Target, a UTRA domain protein from Actinomycetes: MAELVGLPTRLHIGGHTSDTRVLGTSRRPATAAERAALEIAEGAEVFDVRRLRYADGVPLSVDTAYFPAELVPDLLEQPLGGSLYELCQVRYGLQADSSTETIEVVSANPREAEWLDVPHRRPLLAITRVTRNTDGRPFEFSYDLFRADRVRLTATMTSAVAQESRGVDGKVERVVSRLAAHRRPDDTLLA

Starting design, a 64-residue minibinder: EARLIKIKIDIFFNEDDEDGNSLIFIITKTYDDGTKIQSDPLVIPVGGSITIQLNPPLIIEYRE

The two are predicted to dock like this:
């Protein structure tokens, strides 16, 4: 629970500033991959929110988040520059309780390289995440591209959870699976 | 009986990759007896992936 605080909060705890630029938003029918990740029906719509995140004035990540429109019906009328987890909790009663992550290495395309201020085709850390409410319902599917040299990933287990996770946690290289392929967001369509 | 209490993944550019098409992941596991075990470097090329299922989930930390 406390471990699922958003990046702006973690930056402030570490003594860093954060800032966010909303690159684009839309409401549209979910793709097949989004329906599978969010467990929503054919024809269901999502909000698509794309943001450029900064730490200490330096670009850090391009985040694309998808939300079932039925769970967050007026999301795009809300301020989107802050913590979306906090917004979801406060306005919609959706509390980030658990998540599943896939970590990939991708090349920056020209738009991403420009946004992140990195060389063309620079390897980026791509994190796909599905976040679930306390009732187990998925409410956010995200695809986040990080400057790989600016982040570290950690997980801290509680006593009881760590004991059970030991049996299923295995080595990272032994637990290799992928969510259904998700097409990289087309930034020309989001503009 | 030692229990895993922390996983840390450090990520670096692969300086030996002339084309610049890969990252190196180094995974450090910390156990409740204070033991730390660090993996050999994992070279992950562009197009490669690692899937991790943890409870609690991974935290992304900014680093300078």
């Amino acid at each position: 629970m406390a471990e699922l605080v958003g990046l702006p909060t973690r930056l402030h705890i570490g003594g860093h500033t954060s800032d966010t630029r909303v690159l684009g938003t839309s409401r549209r029918p979910a793709t097949a991959a989004e329906r599978a990740a969010l467990e929503i029906a054919e024809g269901a719509e999502v909000f698509d929110v794309r943001r450029l995140r900064y730490a200490d004035g330096v670009p850090l990540s391009v985040d694309t988040a998808y939300f079932p429109a039925e769970l967050v019906p007026d999301l795009l009328e809300q301020p989107l520059g802050g913590s979306l987890y906090e917004l979801c909790q406060v306005r919609y009663g959706l509390q980030a309780d658990s998540s599943t992550e896939t970590i990939e290495v991708v090349s920056a395309n020209p738009r991403e390289a420009e946004w992140l201020d990195v060389p063309h085709r620079r390897p980026l850390l791509a994190i796909t995440r599905v976040t679930r409410n306390t009732d187990g319902r998925p409410f956010e599917f995200s695809y986040d591209l990080f400057r790989a040299d600016r982040v570290r990933l950690t997980a801290t287990m509680t006593s009881a959870v760590a004991q059970e996770s030991r049996g299923v946690d295995g080595k990272v290289e032994r637990v290799v699976s992928r969510l259904a392929a998700h097409r990289r967001p087309d930034d020309t369509l989001l503009a | 009986e030692a229990r895993l209490i922390k996983i840390k993944i450090d990520i670096f550019f692969n300086e030996d990759d002339e084309d610049g098409n890969s990252l190196i992941f180094i995974i450090t596991k910390t156990y409740d007896d204070g033991t730390k075990i660090q993996s050999d470097p994992l070279v992950i090329p562009v197009g490669g992936s690692i899937t991790i299922q943890l409870n609690p989930p991974l935290i992304i930390e900014y680093r300078e």

The site consists mainly of target β-strands. Binder strands 1 and 6 form backbone hydrogen bonds along target residues R152 to M157, while binder strand 5 pairs with target I103 and V105. Binder side chains cover a hydrophobic surface that includes target I103, L125, I127, F146, V151 and L153. All structures and binding outcomes described here are computational predictions, with no experimental measurement behind them. Each variant carries substitutions in the binder and is compared with the parent sequence, meaning the best design up to that point.

Variant 1 combines E61T and E64A, and predicted affinity increases. In strand 6, binder E61 hydrogen-bonds to and rests against target T154. The shorter threonine lies against target H12 instead, keeping the backbone pairing with target R152. Binder residue 64, at the C-terminus, only grazes the target in either form. Elsewhere, binder T51 and L54 gain hydrogen bonds to target T102 and S99, respectively. This fuller attachment of strand 5 may account for the gain, which cannot be assigned to either substitution alone. Both are carried forward.

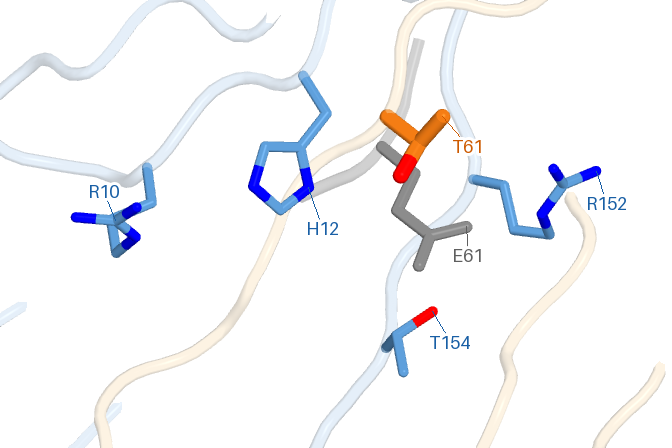
E61T beside target R10, H12, R152 and T154, with the old side chain in gray, the new one in orange and target residues in blue. Each close-up shows one of several predicted models, with close polar atoms joined by dashes; the text goes by what most predictions agree on, which may be fewer bonds.

Variant 2, with I52K and L58F, is expected to be a weaker binder. In the parent sequence, I52 in strand 5 and L58 in the following loop both hydrogen-bond to target E101, and the leucine nestles among target I127, L153 and A155. Neither replacement holds a stable contact, and the binder shifts position. A new charge and a rigid ring may each fit poorly here, but their effects are not separated.

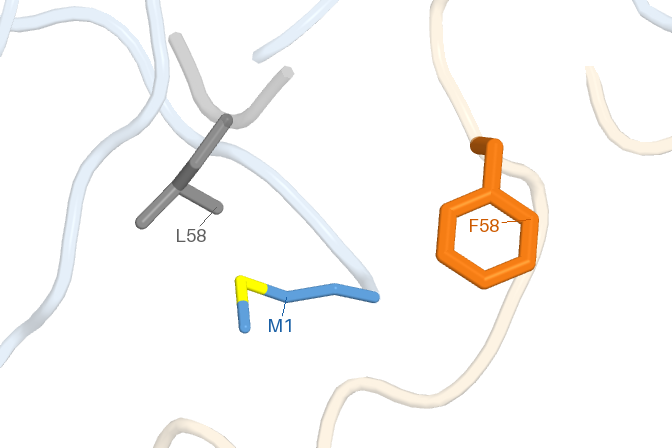
L58F with target M1, the old binder superimposed on the new pose.

In variant 3, I59L alone is predicted to weaken binding greatly. This strand 6 residue keeps its backbone pairing with target T154 and, as leucine, also touches target R10. However, binder L54 loses its backbone hydrogen bond to target S99 and its contact with target E101, and binder I11 leaves target A148. Isoleucine branches at the β-carbon and favors an extended backbone, so it may support the strand geometry better than its isomer.

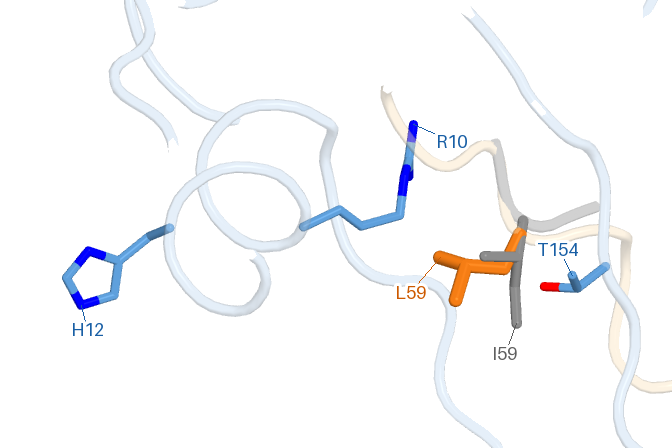
I59L with target R10, H12 and T154.

Variant 4 introduces Q53E, which is predicted to be beneficial. The glutamine in strand 5 hydrogen-bonds to target T100, whereas the similarly sized glutamate simply lies against it. Binder P57 and R63 gain contacts with target D97 and R152, respectively, while binder I60 trades target I127 for R10. The new charge forms no evident salt bridge, so the local contacts do not explain the improvement. Q53E joins the parent sequence.

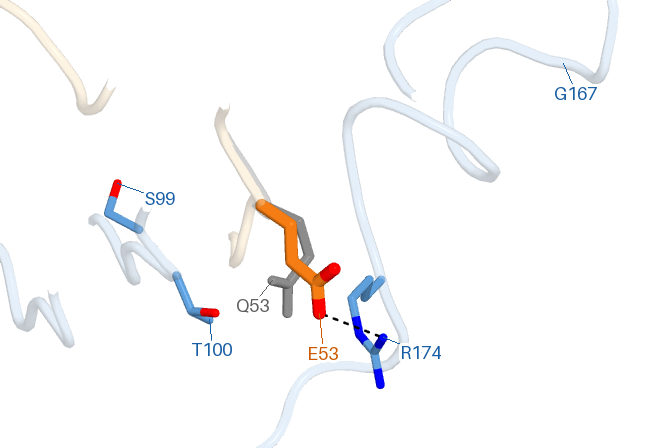
Q53E with target S99, T100, G167 and R174.

With L58M, variant 5 shows a large decrease in predicted affinity. Methionine preserves the loop's backbone hydrogen bond to target E101 and its contact with target L153. It reaches target I103 but no longer packs against target E101 or A155, and binder I60 loses its backbone bond to target R10. Since both side chains are hydrophobic, the site appears to prefer the compact, branched shape of leucine to a flexible linear chain.

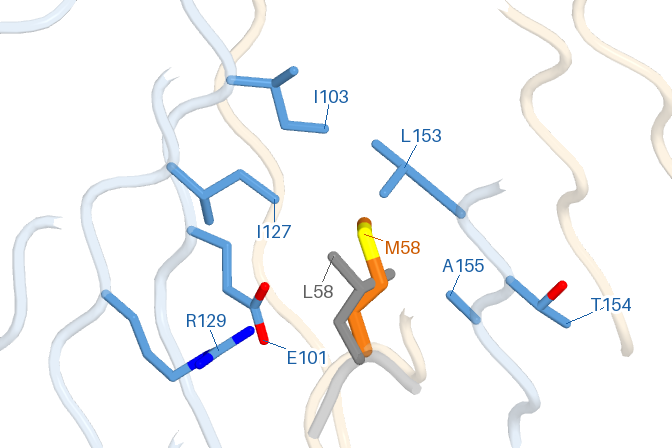
L58M among target E101, I103, I127, L153 and A155.

Variant 6 carries I52W and is predicted to be neutral. Backbone pairing with target E101 persists, while the side chain moves from target V172 to I103, A155 and A162 as the binder repositions. This strand 5 position seems to have room for a large hydrophobic ring, although the extra contact brings no clear advantage. The parent sequence keeps I52.

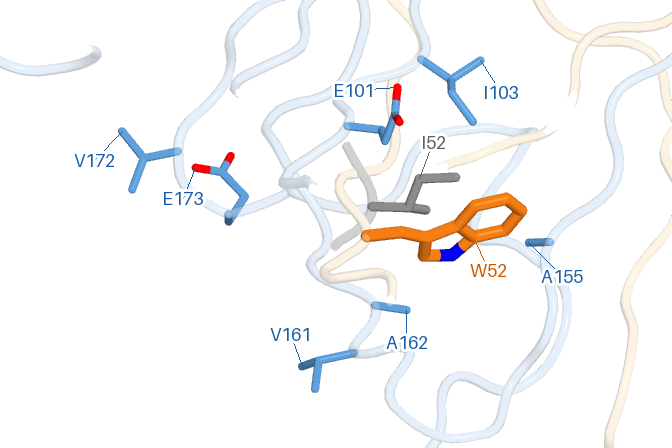
I52W with target E101, I103, A155, A162 and V172.

Variant 7 pairs P57V with I59L and is expected to be a much weaker binder. Binder P57, in the loop before strand 6, sits against target Y85 and A96 to S99. Valine finds no lasting contact there, and the binder is displaced. Binder L59 still pairs with target T154 but touches target R10 in place of H12. Because I59L was already strongly unfavorable alone, the cost of removing the proline remains uncertain.

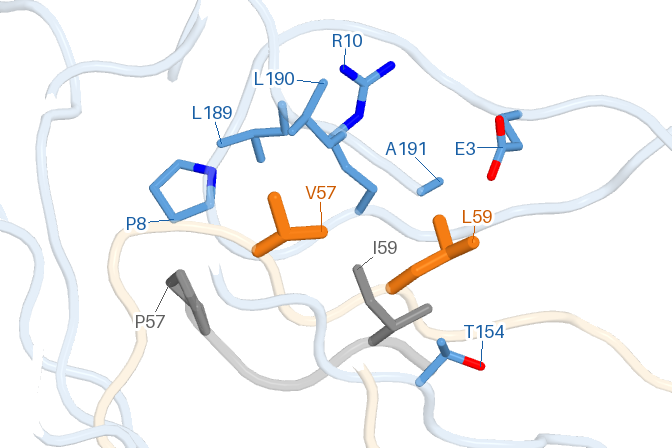
P57V and I59L with target E3, P8, R10 and T154.

In variant 8, Y31K and L58H together are predicted to be severely deleterious. The binder can no longer be placed reliably on the target, so new contacts cannot be described. In the parent sequence, Y31 in strand 2 has no persistent target contact, whereas L58 lies against target E101, L153 and A155. A polar histidine may be ill-suited to that largely hydrophobic spot, though the lysine could also disturb the binder's own fold.

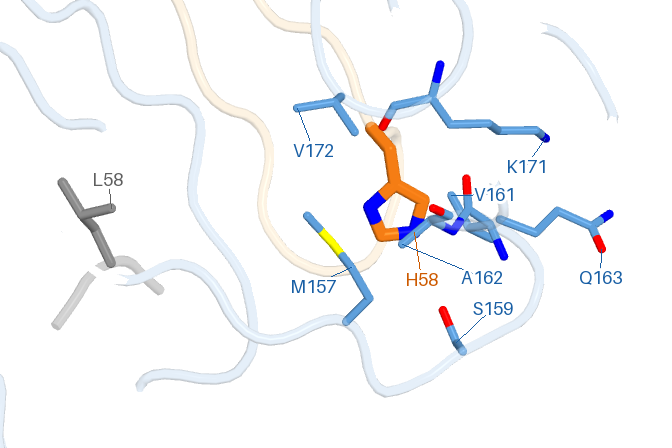
L58H with the variant superimposed on the earlier design's pose, showing target M157, V161, A162 and V172.

Variant 9 makes the substitution R63I, and predicted affinity decreases sharply. Near the binder's C-terminus, isoleucine retains the backbone pairing with target R150 and the contacts with target R150 to R152. It also removes a positive charge from beside target R152, but the arginine's hydrogen bond to the backbone of target V151 disappears. The ability to donate such a bond may matter more than relief from charge repulsion.

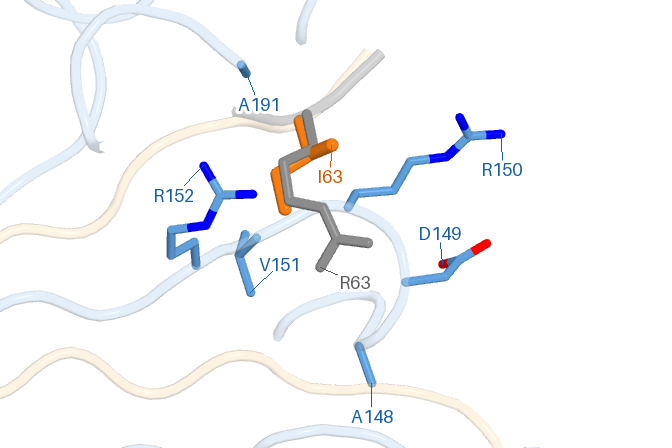
R63I with target D149, R150, V151 and R152.

For variant 10, I5R plus E53D is predicted to weaken binding substantially. Binder residue 5 in strand 1 pairs with target M157 through its backbone both before and after. At binder position 53, the shorter aspartate loses contact with target T100 and sits near the like-charged target E173, while binder L58 parts from target A155. Lost reach and repulsion are plausible causes, but the new arginine may contribute too.

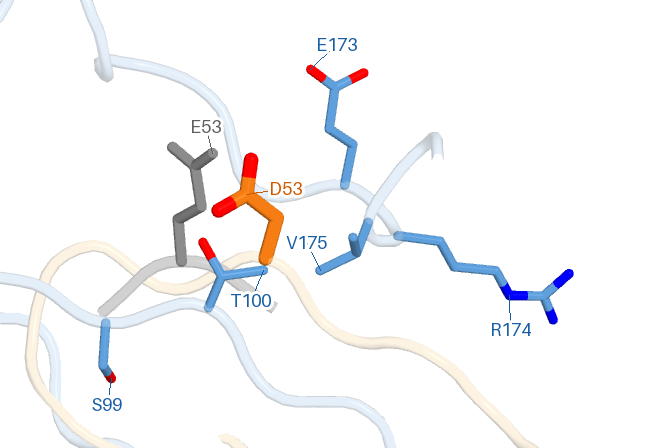
E53D with target S99, T100, E173 and R174.

Variant 11 contains R3M and K6Q, and predicted affinity decreases. Binder R3 in the N-terminal loop only brushes target Q163, and methionine settles against target A160. In strand 1, glutamine contacts target T154 as the lysine did. The pair removes positive charge from the binder, but the contacts offer no clear reason for the decline.

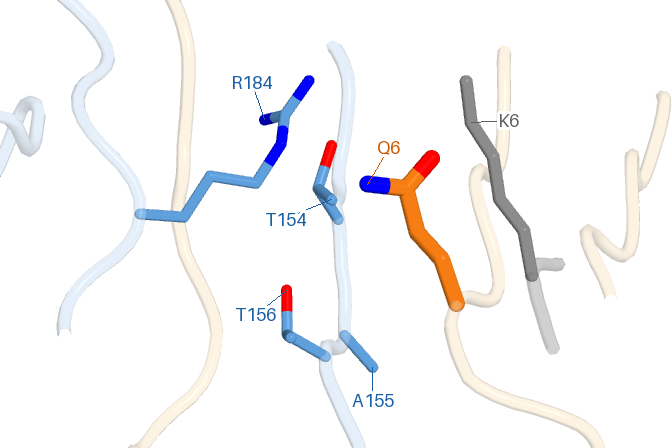
K6Q with target T154, A155, T156 and R184.

Variant 12, combining I44F and I60V, is predicted to strengthen binding. In strand 4, phenylalanine presents a larger side chain to target V105, which the isoleucine also touched. In strand 6, valine stays against target F146, V151 and L153 but gives up backbone bonds and packing along target R10 to H12. The binder shifts, and its L58 gains contact with target I127. The smaller valine may let that leucine settle more fully, although neither substitution is tested alone. Both enter the parent sequence.

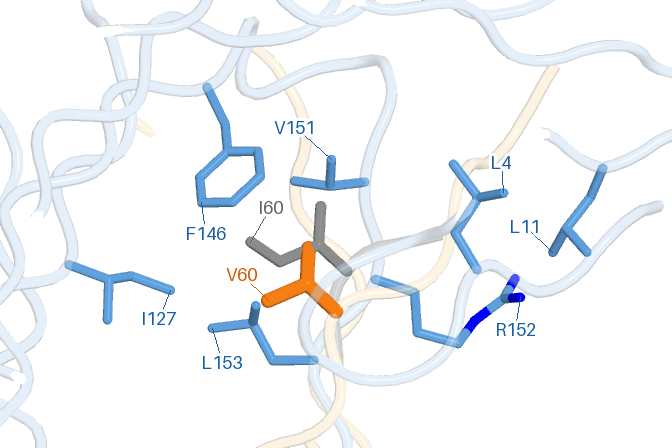
I60V with target L11, I127, F146, V151 and L153.

With T51I and V60H, variant 13 is expected to be a far weaker binder. Isoleucine in strand 5 replaces the threonine's hydrogen bond to target T102 with simple packing. Histidine hydrogen-bonds to target E101 and touches target I127, F146 and L153, but no longer V151, while binder L58 loses target I103 and I127. A bulky polar ring probably disrupts this hydrophobic cluster, and the lost threonine bond may add to the cost.

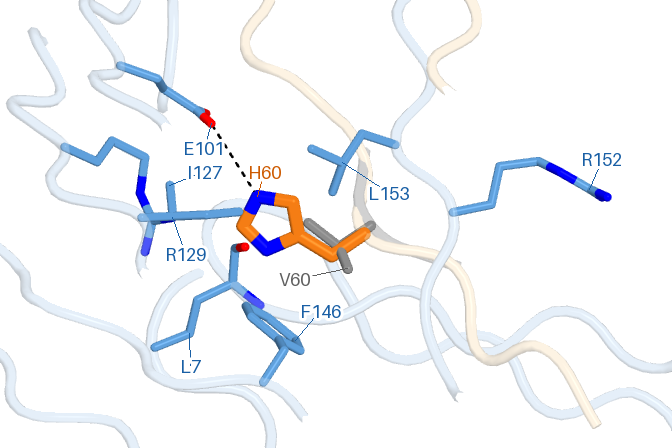
V60H with target E101, I127, F146 and L153.

Variant 14 introduces I7V and D40E, leaving predicted affinity essentially unchanged. Valine in strand 1 maintains both the backbone pairing with target A155 and the contact with target L179, suggesting that a smaller β-branched residue suffices. Binder loop residue 40 has no consistent target contact as either acid. Neither substitution is kept.

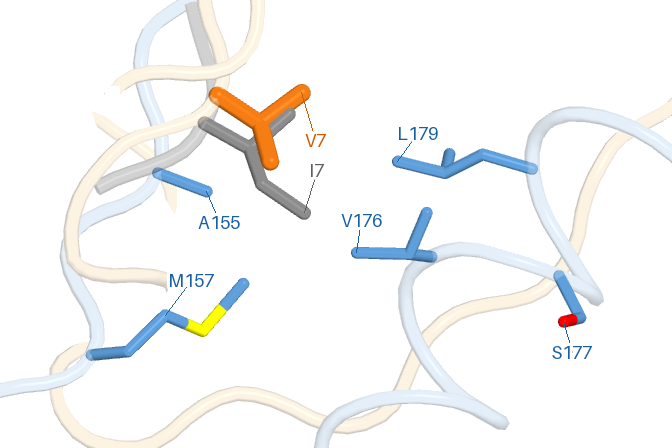
I7V with target A155, M157, V176 and L179.

In variant 15, L42E and T61V are together predicted to be neutral. Binder residue 42 in strand 4 does not engage the target in either form. Valine, close to threonine in shape, keeps the strand 6 pairing with target R152 and also rests against it, while binder D10 loses its salt bridge to that arginine. The threonine hydroxyl appears dispensable, though gains and losses could be cancelling. The parent sequence is unchanged.

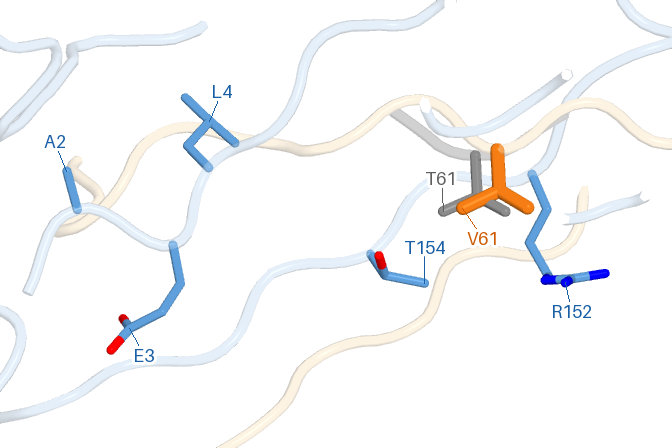
T61V with target A2, E3, L4, R152 and T154.

Variant 16 carries I9V and P57F, a combination predicted to be strongly deleterious. Valine in strand 1 retains the isoleucine's backbone bond and packing with target L153. Phenylalanine remains against target D97 to S99 but exchanges target A96 for L4. The binder moves, and its L58 loses target A155. The constrained backbone of proline may help position this loop, but a cost from the smaller valine cannot be excluded.

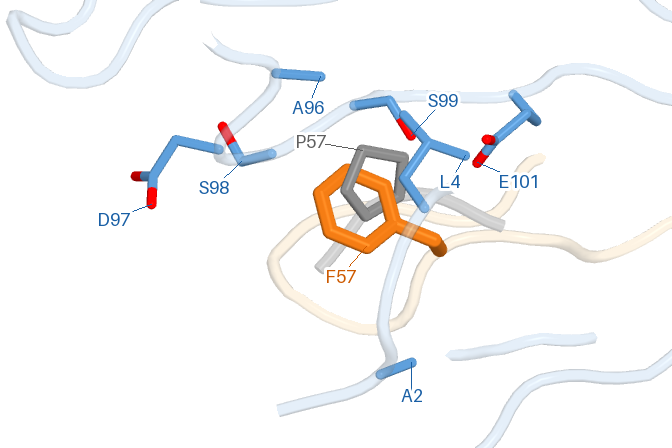
P57F with target L4, A96, D97, S98 and S99.

In variant 17, I11L and E53Y bring a large decrease in predicted affinity. Leucine in strand 1 still touches target L125 but trades target A148 and L153 for V151. Tyrosine leaves target T100, the glutamate's partner, to lie against target S98 and S99 and hydrogen-bond to the former, and the binder shifts. Either the altered branching or the bulky ring could be upsetting the fit of the strands.

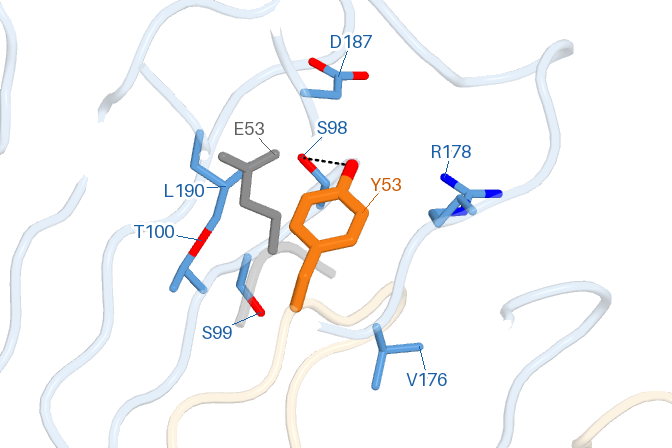
E53Y with target S98, S99 and T100.

The best design overall is variant 12, which carries I44F, Q53E, I60V, E61T and E64A. It is expected to be a much stronger binder than the starting design, and its interface is predicted with confidence.

Final design: EARLIKIKIDIFFNEDDEDGNSLIFIITKTYDDGTKIQSDPLVFPVGGSITIELNPPLIVTYRA

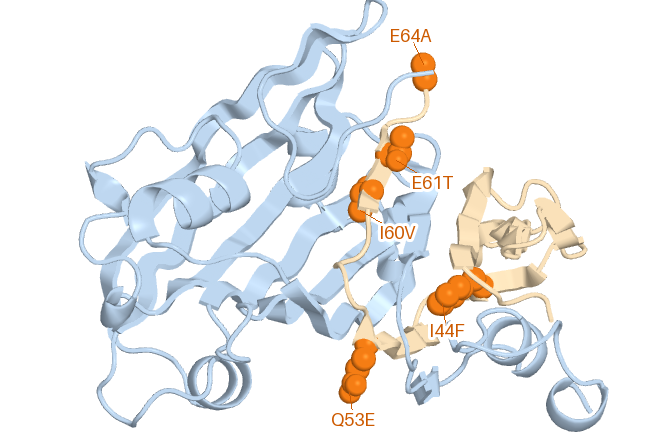
The final complex, with the target in pale blue, the binder in pale orange and side chains that differ from the starting design as orange spheres.

For this target, the predictions favor a binder that pairs its backbone along target S99 to V105 and R150 to M157 while covering the adjoining hydrophobic surface with closely fitting side chains. Binder positions 57 to 60 appear central. Single substitutions favor leucine over methionine at 58 and isoleucine over leucine at 59. Paired substitutions point, less firmly, to proline at 57 and a small aliphatic residue such as valine at 60. Binder I9, I11 and F44 extend the hydrophobic contact, although their individual contributions are unresolved.

Among the binder's polar residues, the predictions favor glutamate at 53 beside target T100, arginine at 63 for hydrogen bonding to the target backbone, and possibly threonine at 51 opposite target T102. There is more freedom at binder position 52, which accepts isoleucine or tryptophan, and at 7 and 61, where valine is tolerated. The changes to avoid are polar rings at binder positions 58 and 60, probably a charge at 52, and altered side-chain shape at 58 and 59, where even conservative substitutions are predicted to weaken binding greatly.